The target was a DUF538 domain-containing protein from Petrosaviidae.

Target sequence: MASQTIESYREGAEIVRGDALCKKKSIELLEELNLPKGLFPLEDIEEFGYNRAVGFVWLVQKKKREHTFKKIKQVVSYAAEVTAFVEKGKLKKVMGVKVRELLLWLTVVEVFIEDATIGKITFKTSTGYPIAFMFLRSTLESKEREMQLRKRKIKEFLN

Starting binder: SEYARIRDEQIARARQIADPDVRAALIRNLRRIAAEAEASGDPERVVRAKLREAVRMFPRYRRMGFSNEQVDRKMRIQFMSLRELDEAFQ

In silico complex, binder last:
């Protein structure tokens, strides 16, 4: 087990067991940190732990799994034990997460979101290679985009 | 047009790149990103951010050893539609 680190942070941690409760707690923590709710798409989760005093989180699933984020066409591998230190908008010293790039698995060491008008989430790998995705951060910007599309359709109709 | 003006600003920056193969490939990407953003109705600030990121990252990926073709493919993966961006905040 990666488990020596996990064991050293058990005292004082909130620990829950069972897939449904672990999923709920992991989503709640991600929301608190202003990170995407779907960042940890683990299954058959046996344990979730969060030591708030030091900002250390762990998730234990029954076995390693790969997940495909279809909308960004990104394959990510999650080990049986996934751990990280957390801050608002950031996961540091990530363990147990790899991204697929160009037939290789790259180890993820940080995940962070930039607090700007345009949302940008970055996966920093152990080689220094970053993988980033840009997002709209608010429903207002989505509505602006819909309005611009409507204006363009009207312009095309009149011409 | 708005999109064409934003695109041309970033193409001007891309023209500073000395390697002609990298320069040509990046310019093709900037044109593609701008065209896709126009079709998606991205706000100006979003289009500018996407194009600036491409200009910044394309040479870095090349220095890491990726070919122009590999970076072209990577640039498509990194830039999402408005619908995909909305779902990231659900």
């Amino acid at each position: 087990m990666a488990s020596q680190t996990i064991e050293s942070y058990r005292e004082g941690a909130e620990i829950v067991r069972g897939d449904a409760l672990c999923k709920k707690k992991s989503i709640e923590l991600l929301e608190e940190l202003n990170l995407p709710k779907g960042l940890f798409p683990l299954e058959d989760i046996e344990e979730f732990g969060y030591n708030r005093a030091v900002g250390f989180v762990w998730l234990v699933q029954k076995k390693k799994r790969e997940h495909t984020f279809k909308k960004i066409k990104q394959v990510v591998s999650y080990a049986a034990e996934v751990t990280a230190f957390v801050e608002k908008g950031k996961l540091k010293k990530v363990m147990g997460v790899k991204v697929r790039e160009l037939l290789l698995w790259l180890t993820v060491v940080e995940v962070f979101i930039e607090d700007a008008t345009i949302g940008k989430i970055t996966f920093k790998t152990s080689t220094g290679y970053p993988i980033a995705f840009m997002f709209l951060r608010s429903t207002l910007e989505s509505k602006e985009r819909e309005m611009q599309l409507r204006k363009r359709k009207i312009k095309e109709f009149l011409n | 047009s708005e999109y064409a003006r934003i695109r041309d600003e970033q193409i001007a920056r891309a023209r500073q790149i000395a390697d002609p193969d990298v320069r040509a490939a990046l310019i093709r990407n900037l044109r593609r990103i701008a065209a896709e953003a126009e079709a998606s109705g991205d706000p100006e600030r979003v289009v500018r951010a996407k194009l600036r990121e491409a200009v910044r990252m394309f040479p870095r990926y090349r220095r890491m050893g990726f070919s122009n073709e590999q970076v072209d493919r990577k640039m498509r993966i990194q830039f999402m539609s408005l619908r995909e961006l909305d779902e990231a905040f659900q």

All structures and binding outcomes here were predicted by computer, and none was measured.

## Design 1: K74Y and A88K

The K74Y/A88K variant was predicted to be a weaker binder than the template, meaning the best design so far, here the starting binder. Binder K74, in helix 4, had formed a salt bridge with target E101, while A88 in helix 5 had no stable contact. Tyrosine cannot supply that positive charge, which may have mattered, but the variant could not be placed reliably on the target and neither substitution was tested alone.

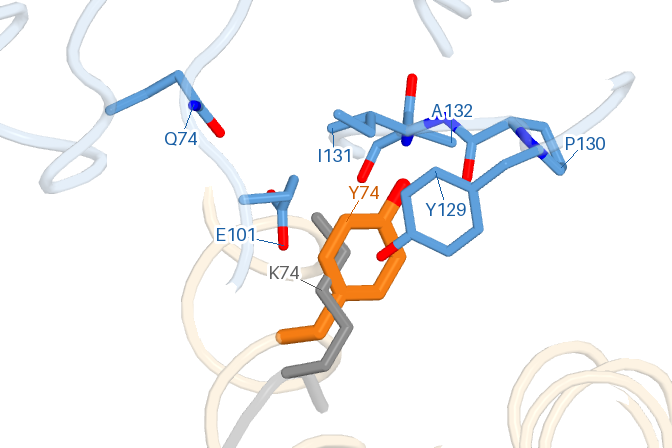
K74Y overlaid on the template's pose near target E101 and Y129, with the old side chain gray, the new one orange and target residues blue. Dashes in these pictures mark polar contacts in a single prediction; a bond that most other predictions lack is treated as absent in the text.

## Design 2: A49V, E53R, K74Q and S81R

Predicted binding strength seemed lower than for the template. In binder helix 3, A49 had grazed target I118 and M134, and E53 had paired with target K120 while resting on M134. The binder's loop residue S81 had no consistent partner. E53R would put like charges together, and K74Q removed the charge facing target E101. Losing those salt bridges was a reasonable explanation, though no dependable pose emerged to confirm it.

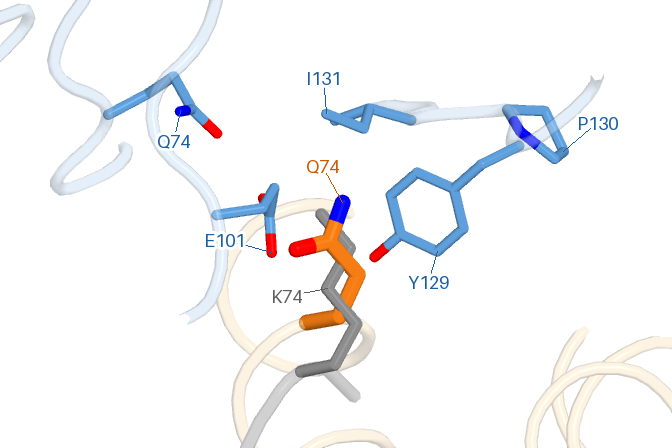
K74Q overlaid on the template's pose, near target E101 and Y129.

## Design 3: R56N, K74H, F89I and Q90W

With these substitutions, predicted affinity slipped, and the binding pose was again uncertain. R56N removed a helix 3 charge lying close to the similarly charged target K120, which might have been expected to help. However, K74H put a shorter, mostly neutral side chain opposite target E101. The binder's terminal F89 and Q90 had no lasting contacts in this template. All three designs so far had given up K74, making it a common suspect without isolating it.

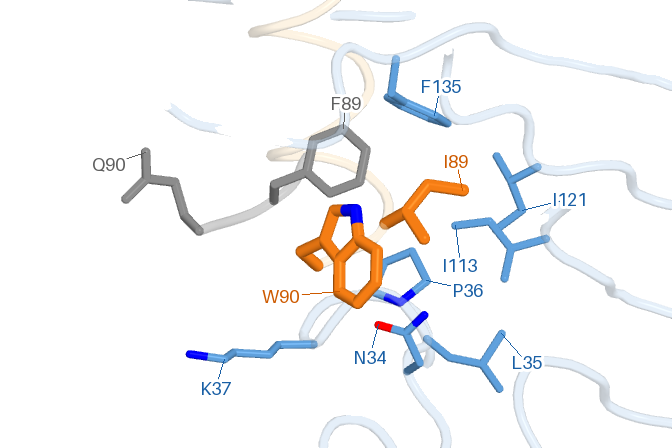
F89I and Q90W overlaid on the template's pose, near target P36, K37 and F135.

## Design 4: L82Y and R83E

L82Y with R83E was likely a wash for predicted binding. Both sat in binder helix 5. L82 had only brushed target L136, whereas the larger Y82 lay against target F135. R83 had been marginally in touch with target R145, and E83 found no regular partner. The new aromatic contact brought no evident net gain, so the starting binder remained the template.

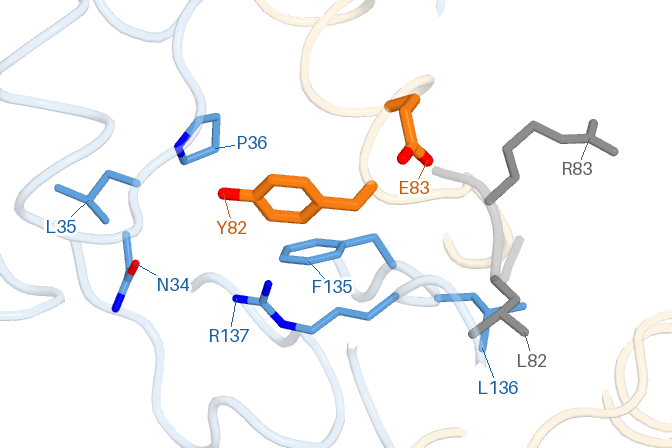
L82Y and R83E near target F135, L136 and R137, with the old binder overlaid on the new pose.

## Design 5: S40V, F66L, F79V and L82Y

With these four in place, the binder was predicted to bind the target far better. Binder L66, in the loop after helix 3, kept the phenylalanine's contact with target L102 and also reached Y129. V79, in the loop before helix 5, still rested on target M134. Y82 packed against target F135 and made a backbone-to-backbone hydrogen bond with L136. Position 40, in helix 2, had no steady contact before or after.

Elsewhere, binder Y61 and M64 gained packing on target P130, and binder K74 hydrogen-bonded to target Y129. Smaller hydrophobic side chains at 66 and 79 may have let the binder settle closer, though no single substitution could take the credit. This design became the template.

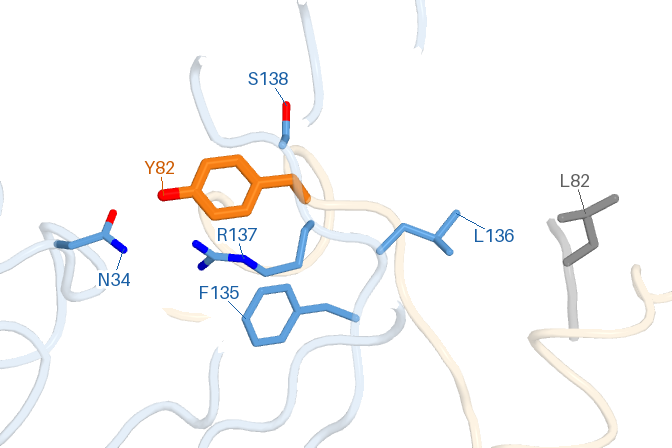
L82Y near target F135, L136 and S138, with the old binder overlaid on the new pose.

## Design 6: L66R and D86Q

The L66R/D86Q variant was a weaker binder than the template in the prediction. Binder R66 stayed against target Y129 but lost L102, a nonpolar partner better suited to leucine. In helix 5, Q86 gave up the aspartate's salt bridge with target K37 and only skimmed P36 and K37. Binder K74 also lost its hydrogen bond to target Y129. New packing between binder M80 and target F135 apparently did not compensate.

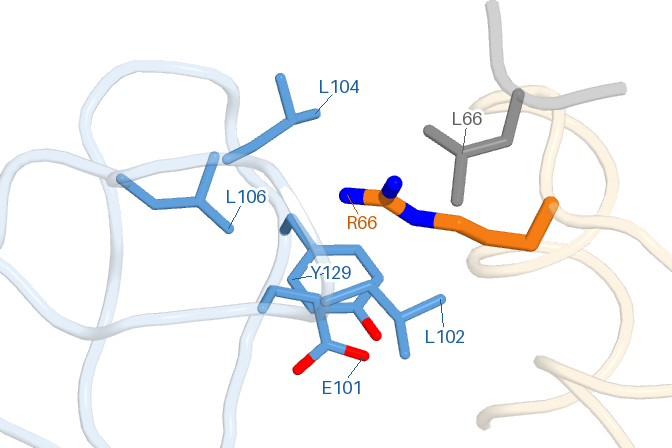
L66R beside target L102 and Y129.

## Design 7: V79F and F89V

Computed binding strength seemed far lower than for the template, and no convincing pose was found. In the current template, binder F89 nestled among target P36, G38, L39, F69, I72 and F123. Valine would fill much less of that hydrophobic site. V79F, meanwhile, restored the starting binder's bulky ring beside target M134. Either underfilling one site or crowding the other could have been responsible.

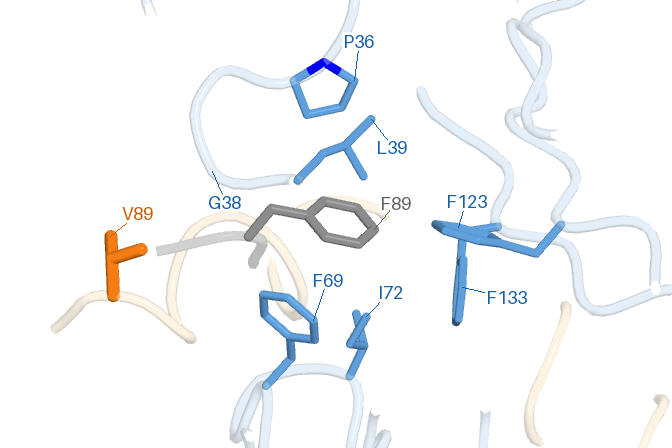
F89V overlaid on the template's pose, among target P36, L39, F69, I72 and F123.

## Design 8: R56L and L66R

When R56L and L66R were made, predicted affinity fell sharply. R56L removed the binder's like charge near target K120, while L66R again put a charged group where leucine had packed on target L102 and Y129. With no trustworthy pose, the cause stayed open. Both designs carrying R66 had fared worse, which suggested a preference for a nonpolar residue there.

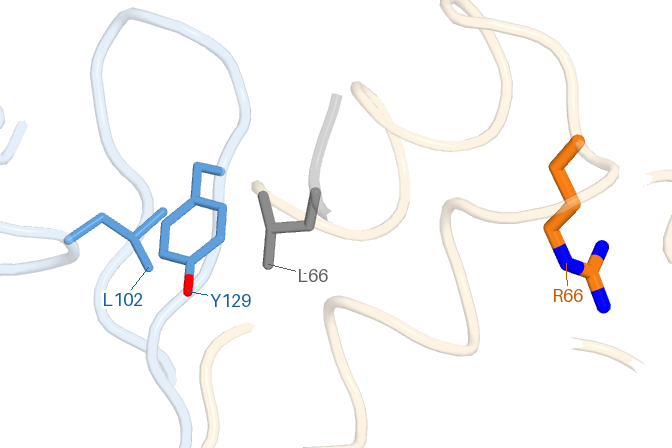
L66R overlaid on the template's pose, beside target L102 and Y129.

## Design 9: E53D

E53D was likely a large setback for predicted binding. Binder D53 kept both the salt bridge with target K120 and the packing on M134, so its own contacts did not explain the drop. The losses lay in helix 5, where binder Y82 lost its backbone hydrogen bond with target L136 and binder D86 its salt bridge with target K37. Aspartate is one methylene shorter than glutamate, and holding the same partner may have pulled the binder slightly out of position.

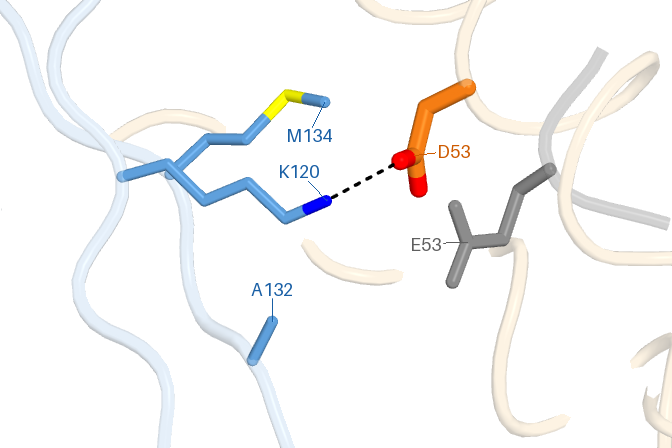
E53D beside target K120 and M134.

## Design 10: Y82T and D86N

Carrying Y82T and D86N, the binder was expected to bind the target far worse. Binder T82 still hydrogen-bonded to the backbone of target L136, but lost the ring's packing on F135. N86 traded the salt bridge with target K37 for a hydrogen bond to its backbone. Binder M80 gained packing on target F135, while binder K74 lost its bond to target Y129. The small threonine may have covered too little surface, though its effect could not be separated from that of D86N.

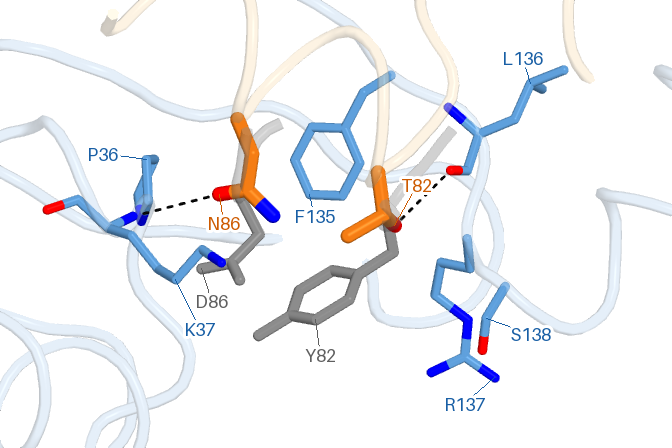
Y82T and D86N near target K37, F135 and L136, with the old binder overlaid on the new pose.

## Design 11: R83E and D86E

The R83E/D86E variant was modelled as a stronger binder than the template. Binder R83 had lacked a steady partner, whereas E83 hydrogen-bonded to target T139 at the start of a helix, a setting that generally suits acidic side chains. E86 lost contact with target K37, so that salt bridge was evidently dispensable here. Binder P43 gained packing on target Q148, and binder Y61 left target P130.

R83E had also been part of the neutral design 4, so any benefit it gave probably depended on the surrounding sequence. Both substitutions were carried forward.

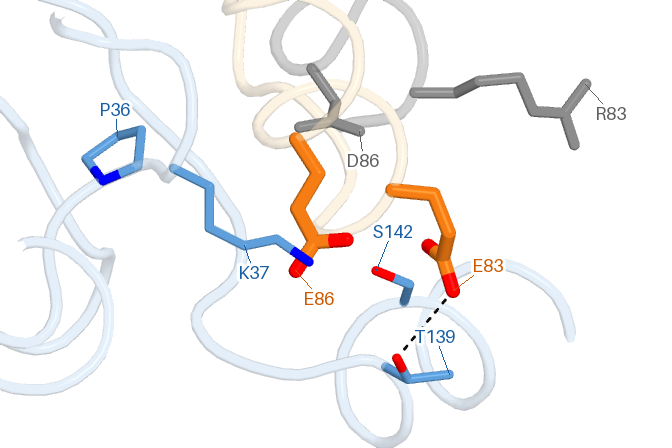
R83E and D86E near target K37, T139 and S142.

## Design 12: P43A and K74R

Predicted binding strength seemed far below the template's. Binder P43, in the loop before helix 3, had packed against target R145 and Q148, and alanine held neither. R74 kept the salt bridge with target E101 and added a hydrogen bond to Y129. Further away, binder L66 came off target L102 and binder Y82 off target S138. Losing proline's packing and rigidity was one plausible cause, but the larger arginine could also have disturbed the fit.

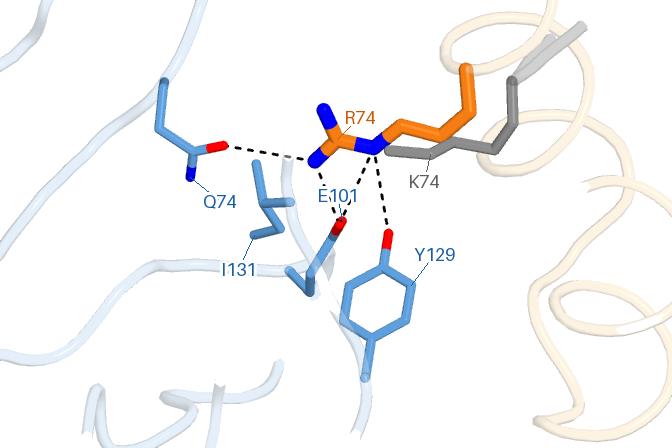
K74R beside target E101 and Y129.

## Design 13: D42E

With D42E alone, predicted affinity climbed. This binder loop residue formed a salt bridge with target R145 both before and after. The neighboring binder G41 gained a backbone hydrogen bond to target Q148, while binder R45 lost a salt bridge with target E144. Glutamate's extra reach may have let the loop sit more comfortably against the target helix without sacrificing its charge pair. This became the template.

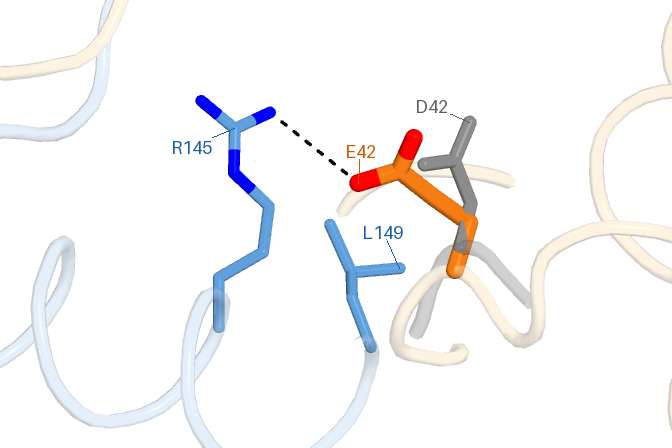
D42E beside target R145 and L149.

## Design 14: V79M

V79M was likely a major setback, judging by predicted binding. Binder V79 had by now been tucked among target I118, M134, F135 and L136, with its backbone hydrogen-bonded to R145. M79 kept only M134, and the pose shifted. Binder E38, V40 and G41 lost their respective contacts with target R152, L149 and Q148. Binder V46 gained packing on target L136, but binder R73 ended up against the similarly charged target K73. The site seemed to suit a compact, branched side chain, consistent with the poor showing of the design containing V79F.

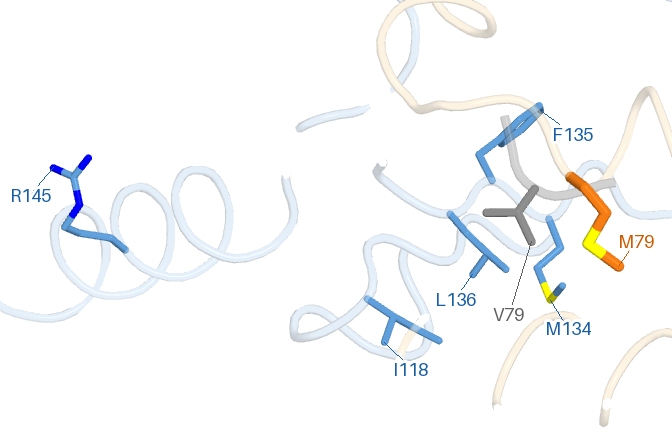
V79M among target I118, M134, F135, L136 and R145.

## Design 15: E42D and Y82L

With E42D and Y82L in place, the binder plausibly bound the target worse, according to the prediction. Binder D42 kept its salt bridge with target R145, but the bond from binder G41 to target Q148 disappeared, reversing the gain in design 13. L82 retained the tyrosine's packing on target R137 and S138 and added F135, but lost the backbone hydrogen bond to S142. Binder E83 also let go of target T139. Since aspartate at 42 had already looked less favorable, the cost of Y82L itself was unclear.

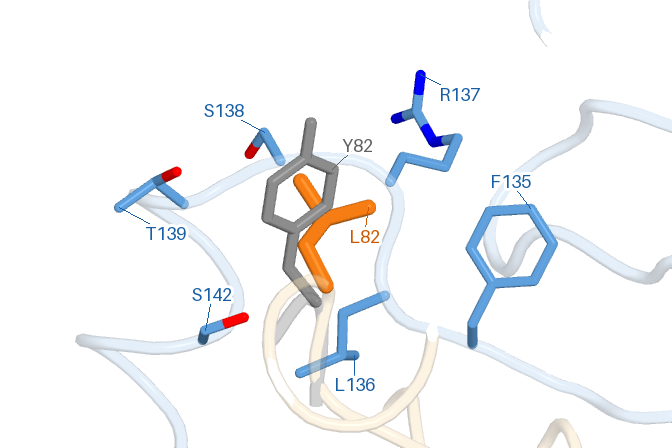
Y82L near target F135, R137, S138 and S142.

## What the predictions favored

Design 13 was the best overall, with a confidently modelled interface and far better predicted binding than the starting binder. It carried S40V, D42E, F66L, F79V, L82Y, R83E and D86E.

Final binder: SEYARIRDEQIARARQIADPDVRAALIRNLRRIAAEAEAVGEPERVVRAKLREAVRMFPRYRRMGLSNEQVDRKMRIQVMSYEELEEAFQ

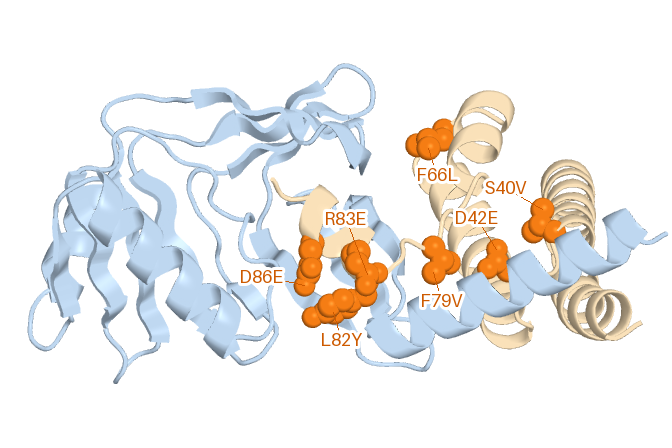
The final complex, with the target pale blue, the binder pale orange and side chains that differ from the start shown as orange spheres.

The predictions favored hydrophobic side chains of well-matched size around the target's M134 to L136 segment. Binder position 79 did best with a compact valine, next to M80, which paired backbone to backbone with target M134 and L136. The best design also had a large aromatic at 89 in the site lined by target L39, F69, I72 and F123, leucine at 66 against target L102 and Y129, and tyrosine at 82 against target R137 and S138. Those three choices were never tested singly.

Around this core, the predictions favored glutamate over aspartate at binder 53 and 42, facing target K120 and R145, the clearest sign that length mattered as well as charge. With less direct support, they also favored binder K74 opposite target E101, P43 against target R145 and Q148, and E83 beside target T139. The changes to avoid were longer or bulkier residues at binder 79, shorter acids at 42 or 53 and, more tentatively, a charge at 66, a neutral residue at 74 or small side chains at 82 and 89.